# Reviewing an antibody Fv against Csm2

The binder covers a mostly helical face of the CRISPR system Cms protein Csm2, along with an adjoining loop. The surface mixes aromatic and aliphatic side chains with charged ones. Every structure and binding effect here is a prediction from modelled interfaces, not a measurement.

Target sequence: MEVNKMENLNKIVTQIPDPDWKIICGEGDIVSNFAKRLKLNSTQLRKFFDEVKQIEIEVKEKGWENVEGKLYLLIPSIKYAKARKLCSREFVYFIENSIKKINETENEEEKIKRFKNFVKIFEAIIAYHKYYEKKGD

Starting Fv: VH: QVQLQQSAAELARPGASVKMSCKASGYTLTFVLNHWVKQRPGQGLEWIGYIIMNTGNTEYNQNFKDKTTLTADKSSSTAYMQLNSLTSEDSAVYYCARTNIFSGNYYWGQGTLVTVSA VL: DIVLTQSPASLAVSLGQRATISCRASESVSEDIFLYLNWFQQTPGQPPKLLIYGALILKSGVPARFSGSGSGTDFSLNIHPMEEDDTAMYFCQQNKNYRLTFGGGTKLEIK

Predicted complex (target, then binder):
Amino acid sequence: MEVNKMENLNKIVTQIPDPDWKIICGEGDIVSNFAKRLKLNSTQLRKFFDEVKQIEIEVKEKGWENVEGKLYLLIPSIKYAKARKLCSREFVYFIENSIKKINETENEEEKIKRFKNFVKIFEAIIAYHKYYEKKGD
Amino acid sequence: QVQLQQSAAELARPGASVKMSCKASGYTLTFVLNHWVKQRPGQGLEWIGYIIMNTGNTEYNQNFKDKTTLTADKSSSTAYMQLNSLTSEDSAVYYCARTNIFSGNYYWGQGTLVTVSA
Amino acid sequence: DIVLTQSPASLAVSLGQRATISCRASESVSEDIFLYLNWFQQTPGQPPKLLIYGALILKSGVPARFSGSGSGTDFSLNIHPMEEDDTAMYFCQQNKNYRLTFGGGTKLEIK
């Protein structure tokens, strides 16, 4: 039973509106522990993060309304990757529920804030995933 | 801020039909489902069905399939529900609730009271 | 359709104590770790207000004294500590395949 793993995942998602960066960035806390146990192809993780970073750039250039559809397209894309065993169910859960957390509101300014926080949290996950991957070398 | 404005209360006779509306303002979501929910006084919530605003595709609770017709006008962001062959059992508050498949939230209208009396 | 059975139908809790509301589904409302169960609060004359989605995820702006637990067919809503503003009706709601059903409700009040 992965009860503690799901508790950390839910706590990470609830941080999106107003993150405590000591928690997000601290080794031994919810993000680093999630990243340590994340069973995900590093190439696939990089692909999803690069896409998210591209969406972030386009939000600045084109505005939220013109770009939000690309964020939603991550969901079928990541479910397809899971079906191909290129990413884990926990990563799908993280992405899907992060998008839901961003969309709890219709206030565009708040959506953009939450999206930017999500990008930073995702970046922390990638950083720790790489850290623990190399540490195993 | 998303606001769902439902049409005014209806007073109807048995056997009649009523058609109510649910209009969104401040709304920019894609892939919107508009659910309809019945609540009789002092009772729980009963799902009627939904309509997909963008496509007009519908799904109904079997208990309401012959009672209700759901339609939508996406250009005005307005959903409609028609209740047919009214009886006293149809007296209730009817809520619309909107969500999209990428949201954890539901936006509710204020409810439309339908009173069926002879 | 999936039947949701809430218990108890009515509950009185002293200020500061724990309230626990149960919701049992006639069939699983989970797919693996993905949970399709929501909790709503409703005060008289008002539409429902979402508290928790995905059984476990607290909606922003909802007080942290609310929490959800469970999976499969058995779910709970906990309120601790109980406050005066928490007097309301509470409903569980499943949205598996977007066909909604609701629990019968639990009336929660201060003892």

HC and LC mark heavy- and light-chain residues, numbered sequentially along each chain; unprefixed residues belong to the target. Each candidate is built on and compared with the working design, the best so far.

## 1. HC 28 and 103, LC 53 and 56

Where HC T28->G/HC S103->Q/LC Y53->K/LC L56->Y is made, predicted affinity falls sharply. In the working design, HC S103 hydrogen-bonds to the N103 backbone, framework residue LC Y53 hydrogen-bonds to E104, and LC L56 touches N10. The candidate cannot be placed reliably, so its own contacts are unknown.

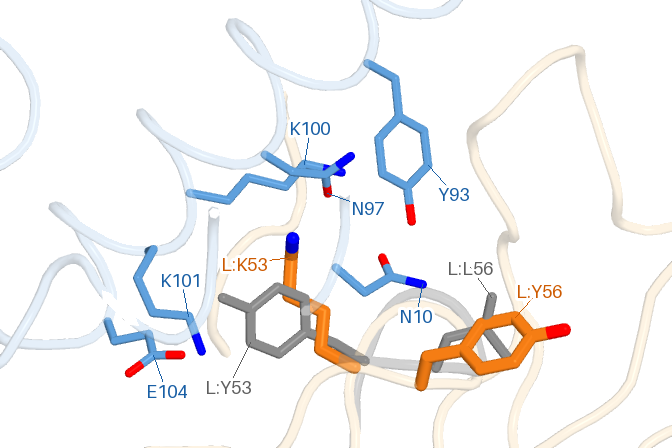
LC Y53->K/LC L56->Y overlaid on the earlier pose near N10, K101 and E104, with old side chains gray, new ones orange and target residues blue. Only one of the repeated predictions is pictured each time, with dashes for its possible hydrogen bonds; the text follows the consensus of the predictions, so the two can differ.

## 2. HC 101 and 102, LC 53 and 60

My guess from the modelling is that HC I101->D/HC F102->S/LC Y53->T/LC S60->N greatly weakens binding. No dependable pose emerges. Serine probably cannot cover Y72 and I75 as the HC F102 ring does, but both LC replacements also alter partners of E104.

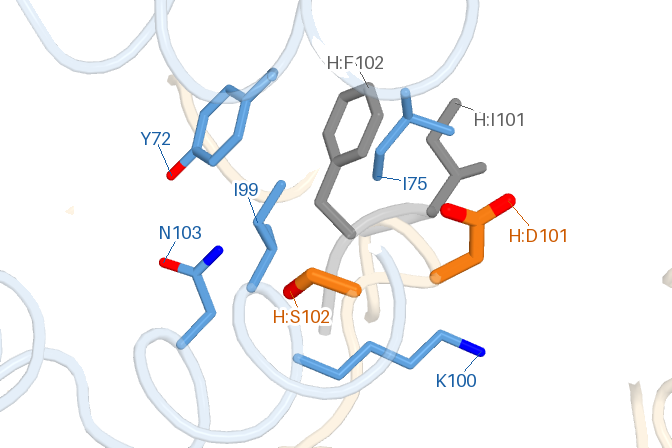
HC F102->S/HC I101->D overlaid on the earlier pose near Y72, I75 and N103.

## 3. HC 29 and 107, LC 53 and 59

Incorporating HC L29->F/HC Y107->D/LC Y53->R/LC K59->R is predicted to reduce affinity severely. The binding mode is unresolved. HC L29 and HC Y107 normally lie against E106, where an aspartate might be repelled.

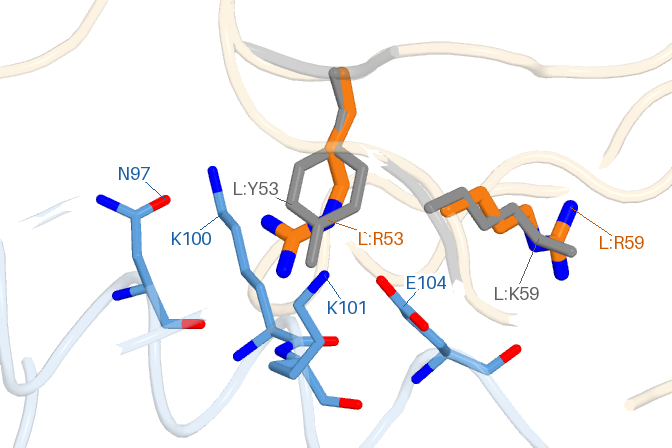
LC Y53->R/LC K59->R overlaid on the earlier pose near K101 and E104.

## 4. HC 102 and LC 33

With HC F102->Y/LC I33->L, the binder is expected to bind more tightly, and this becomes the working design. In CDR-H3, tyrosine retains the ring contacts with Y72 and I75 and the backbone hydrogen bond to N103. In CDR-L1, leucine keeps M6, R89 and Y93 and also reaches E90.

Nearby, LC D32 gains a salt bridge to K82 and LC F34 meets E96. CDR-L1 may sit more snugly, though neither replacement is tested alone.

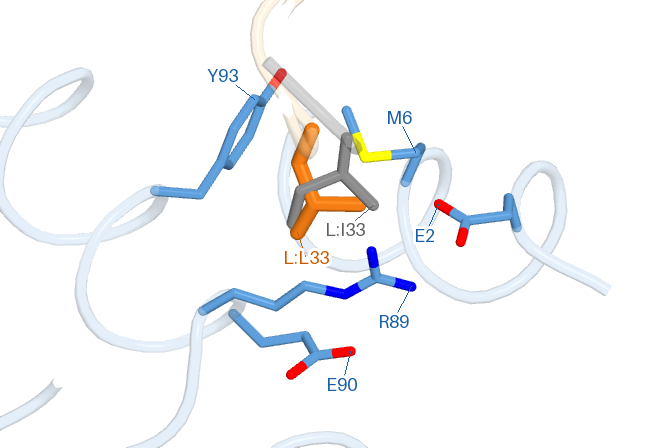
LC I33->L beside M6, R89, E90 and Y93.

## 5. LC 53 and 60

Where LC Y53->R/LC S60->A is made, modelled affinity drops steeply. The pose changes, and both positions leave E104 for E106. Arginine forms a salt bridge there but sits near the like-charged K111, while alanine lacks the hydroxyl that bonded to E104 and R114. The new salt bridge apparently cannot repay those losses.

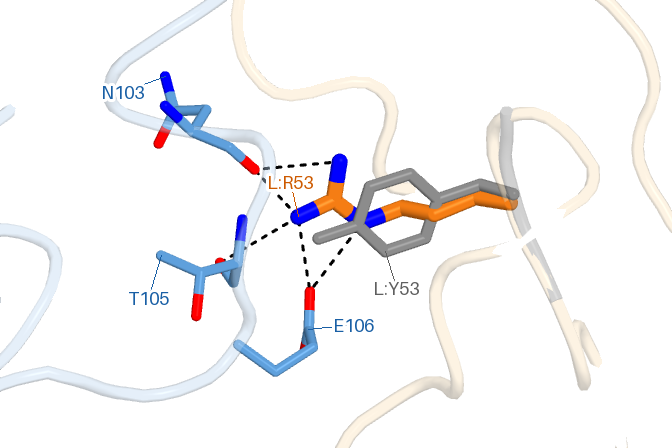
LC Y53->R near N103, T105 and E106, with the old binder overlaid on the new pose.

## 6. LC 33 and 53

I expect LC L33->R/LC Y53->G to weaken binding greatly. The model finds no convincing placement. Glycine removes the side chain that meets E104, and arginine brings positive charge to where leucine lay against M6 and R89; either could be responsible.

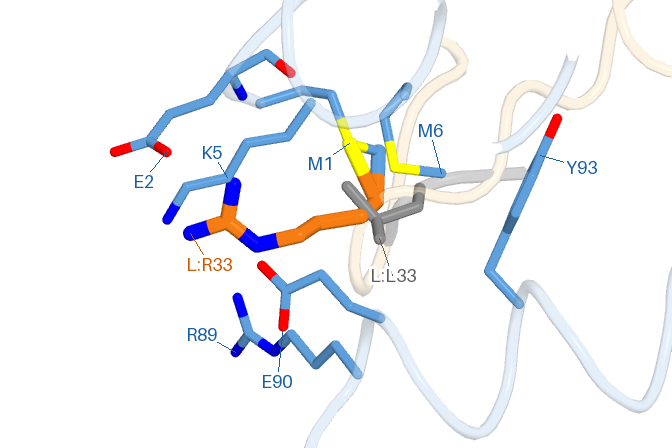
LC L33->R among M6, R89, E90 and Y93.

## 7. HC 102, LC 33, 34 and 59

Incorporating HC Y102->L/LC L33->Y/LC F34->L/LC K59->N should, by the prediction, reduce affinity heavily. The pose is uncertain. Rings disappear from both the Y72/I75 patch and the V92/Y93/E96 patch, and leucine may be a poor substitute for their broad faces.

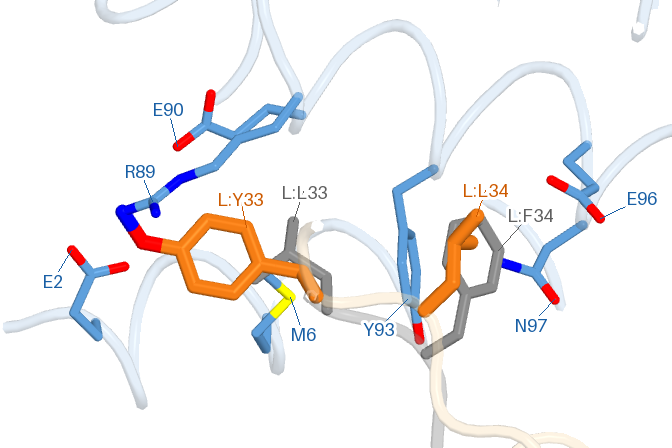
LC L33->Y/LC F34->L near M6, R89, Y93 and E96.

## 8. HC 31 and 102

With HC F31->S/HC Y102->T, the binder is expected to bind less tightly. HC 31, in CDR-H1, loses its hold on Y72. Threonine at HC 102 keeps Y72 and adds a hydrogen bond to N103, but no longer reaches I75. The added bond seems worth less than the lost aromatic packing.

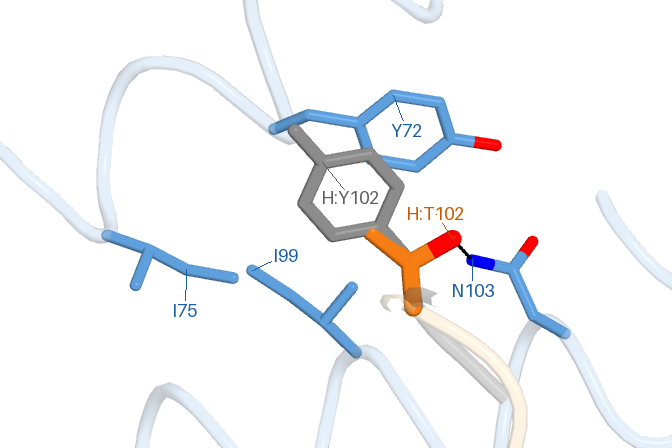
HC Y102->T beside Y72, I75 and N103.

## 9. HC 102, LC 53, 57 and 58

Where HC Y102->R/LC Y53->R/LC I57->F/LC L58->V is made, computed affinity plunges. Two interface tyrosines become cations, while the CDR-L2 residues meeting N97 and K101 change shape. Without a trustworthy pose, these effects cannot be separated.

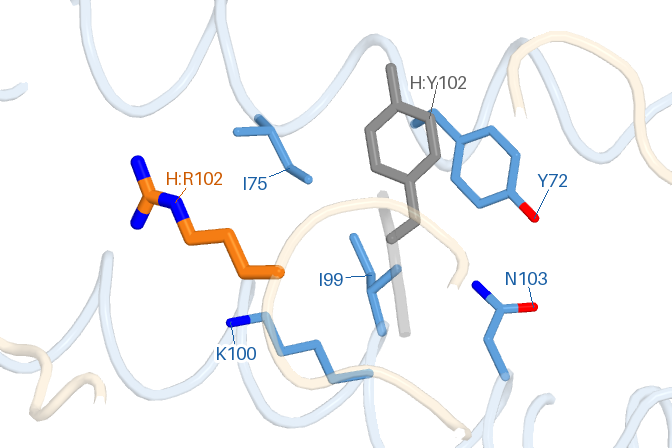
HC Y102->R overlaid on the earlier pose near Y72, I75 and N103.

## 10. HC 29 and 102, LC 57 and 59

My reading of the prediction is that HC L29->S/HC Y102->H/LC I57->T/LC K59->G weakens binding substantially. New hydrogen bonds join HC S29 and HC T28 to E106, and LC T57 to N10. However, histidine misses I75, LC 57 trades N97 for K101, and LC D32 loses its salt bridge to R89. Again, extra hydrogen bonds do not appear to compensate.

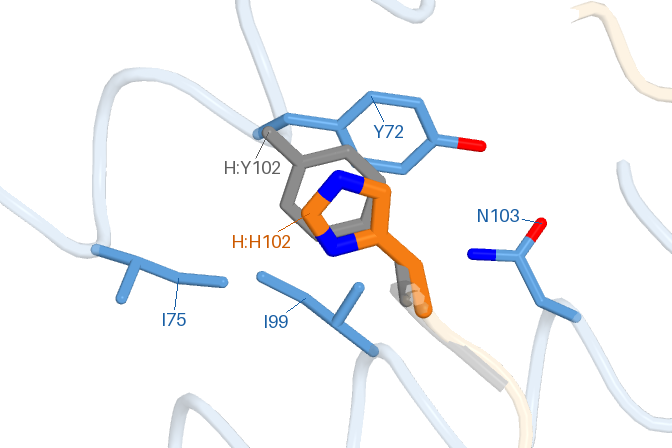
HC Y102->H beside Y72, I75 and N103.

## 11. LC 33 and 60

Incorporating LC L33->Y/LC S60->N is predicted to reduce affinity. Tyrosine keeps leucine's partners, reaches E2 and hydrogen-bonds to E90, but neighbouring LC D32 loses its salt bridge to R89. Asparagine touches P17 and retains the backbone bond to E104, yet lacks serine's side-chain bonds to E104 and R114. These polar losses plausibly outweigh the gains.

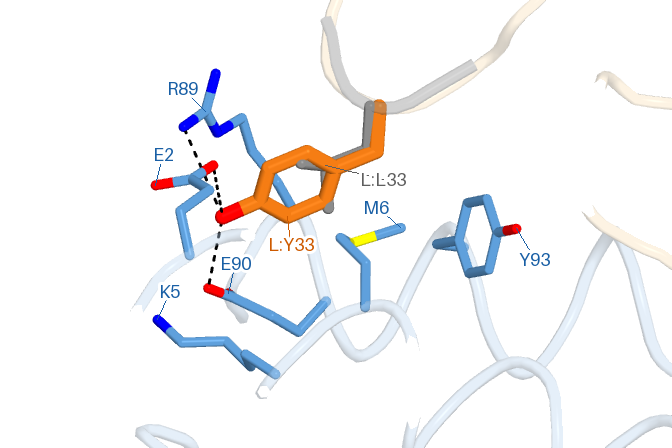
LC L33->Y among E2, M6, R89, E90 and Y93.

## 12. HC 31, 100, 104 and 105

With HC F31->Y/HC N100->K/HC G104->P/HC N105->S, the binder is expected to bind more tightly, and all these replacements enter the working design. HC Y31 keeps Y72 and adds E68. HC K100 turns a marginal contact with E106 into a salt bridge, despite nearby K111. HC P104 rests against target K100 and E104 and may stiffen CDR-H3, while HC S105 preserves the bond to the E104 backbone.

HC Y102 also reaches E96, though HC Y107 loses its bond to the E104 backbone. The credit belongs to the set as a whole.

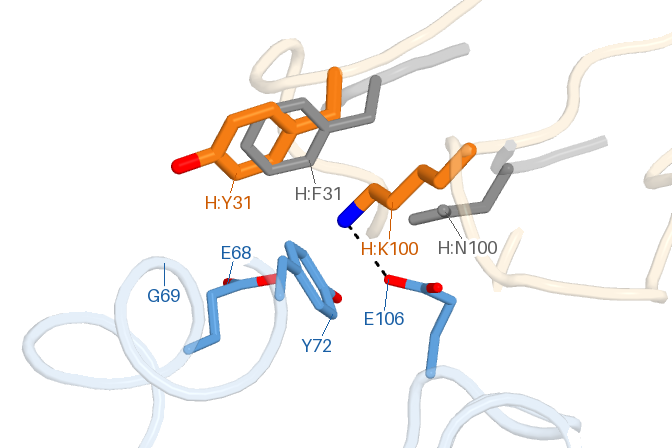
HC F31->Y/HC N100->K near E68, Y72 and E106.

## 13. HC 102 and LC 53

Where HC Y102->N/LC Y53->L is made, predicted affinity declines steeply. No pose is well supported. Asparagine is probably too short to span Y72, I75 and E96, and leucine cannot supply the hydrogen bonds that LC Y53 now makes to K101 and E104.

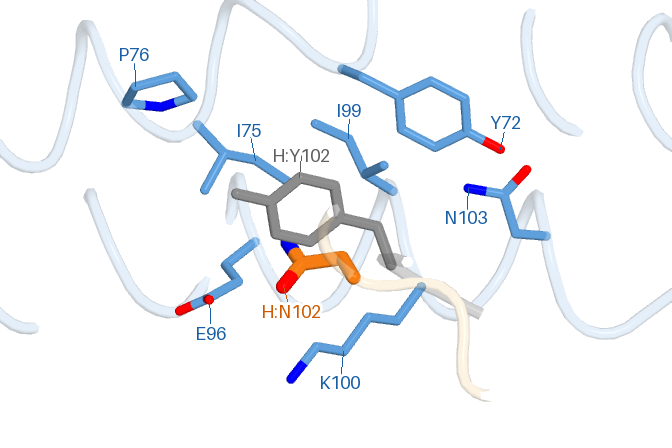
HC Y102->N near Y72, I75, E96 and N103.

## 14. HC 102 and 105, LC 33 and 34

I anticipate that HC Y102->T/HC S105->R/LC L33->Q/LC F34->Y weakens binding severely. The interface cannot be modelled reliably. Threonine at HC 102 still allowed a pose in candidate 8, so the bulky arginine by E104 or the more polar CDR-L1 may contribute.

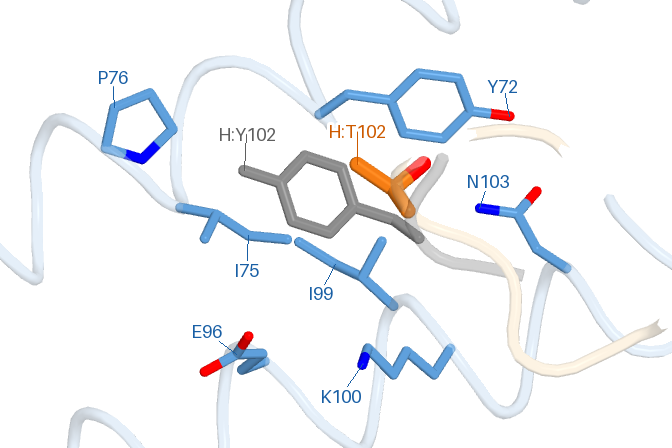
HC Y102->T near Y72, I75, E96 and N103.

## 15. HC 104 and LC 53

Incorporating HC P104->W/LC Y53->A is computed to reduce affinity greatly. Tryptophan meets N97, K100 and K101 but leaves E104, and alanine makes no lasting contact. HC Y107 gains a hydrogen bond to E106, while HC Y102 loses E96 and LC D32 loses packing against R89. A large ring at a different position does not appear to make up for LC Y53.

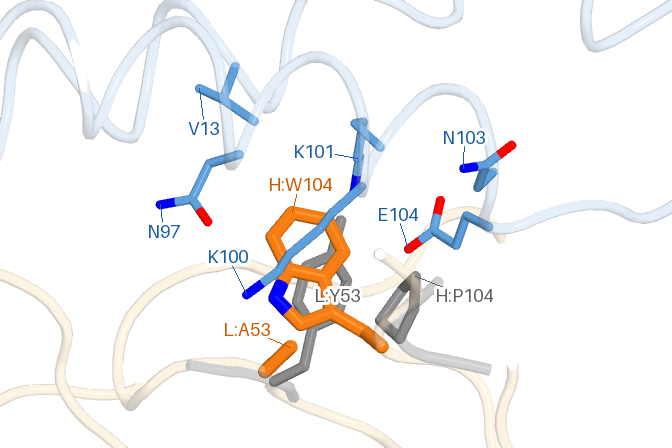
HC P104->W/LC Y53->A near N97, K100, K101 and E104.

## 16. LC 53 and 56

With LC Y53->I/LC L56->V, the binder is expected to bind far less tightly. Its placement is unresolved. LC L56 only grazes N10, so losing the tyrosine's bonds to K101 and E104 is the likelier cause.

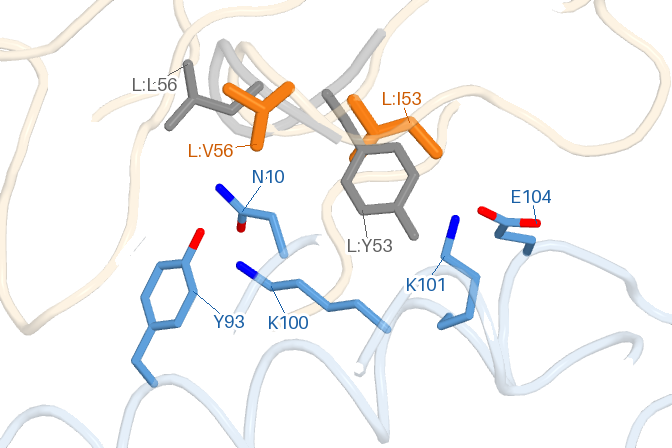
LC Y53->I/LC L56->V overlaid on the earlier pose near N10, K101 and E104.

## What this target wants

Candidate 12, which carries forward the replacements from candidate 4, is the best overall. Its modelled interface is confident, and it is predicted to bind far better than the start.

Final Fv: VH: QVQLQQSAAELARPGASVKMSCKASGYTLTYVLNHWVKQRPGQGLEWIGYIIMNTGNTEYNQNFKDKTTLTADKSSSTAYMQLNSLTSEDSAVYYCARTKIYSPSYYWGQGTLVTVSA VL: DIVLTQSPASLAVSLGQRATISCRASESVSEDLFLYLNWFQQTPGQPPKLLIYGALILKSGVPARFSGSGSGTDFSLNIHPMEEDDTAMYFCQQNKNYRLTFGGGTKLEIK

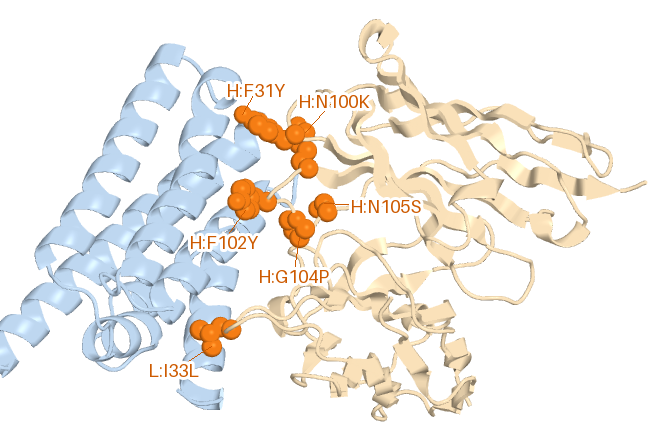
The final complex, with the target pale blue, the binder pale orange and side chains that differ from the start as orange spheres.

The predictions favor a well-anchored E104, held by the LC Y53 ring and hydroxyl, the LC S60 hydroxyl and the HC S105 bond to its backbone. Every candidate replacing LC Y53 fares much worse, though it is never changed alone. Nearby, the favored design places a compact proline at HC 104 and a lysine at HC 100 to pair with E106.

On the helices, the predictions favor tyrosines at HC 31 and HC 102 around Y72, with the latter reaching I75. In CDR-L1, they favor leucine at LC 33 and phenylalanine at LC 34 around Y93, beside an acidic LC D32 that pairs with K82 and R89.

They disfavor combinations that shrink these aromatics, put arginine or lysine at LC 53, or surrender established packing and salt bridges for new hydrogen bonds.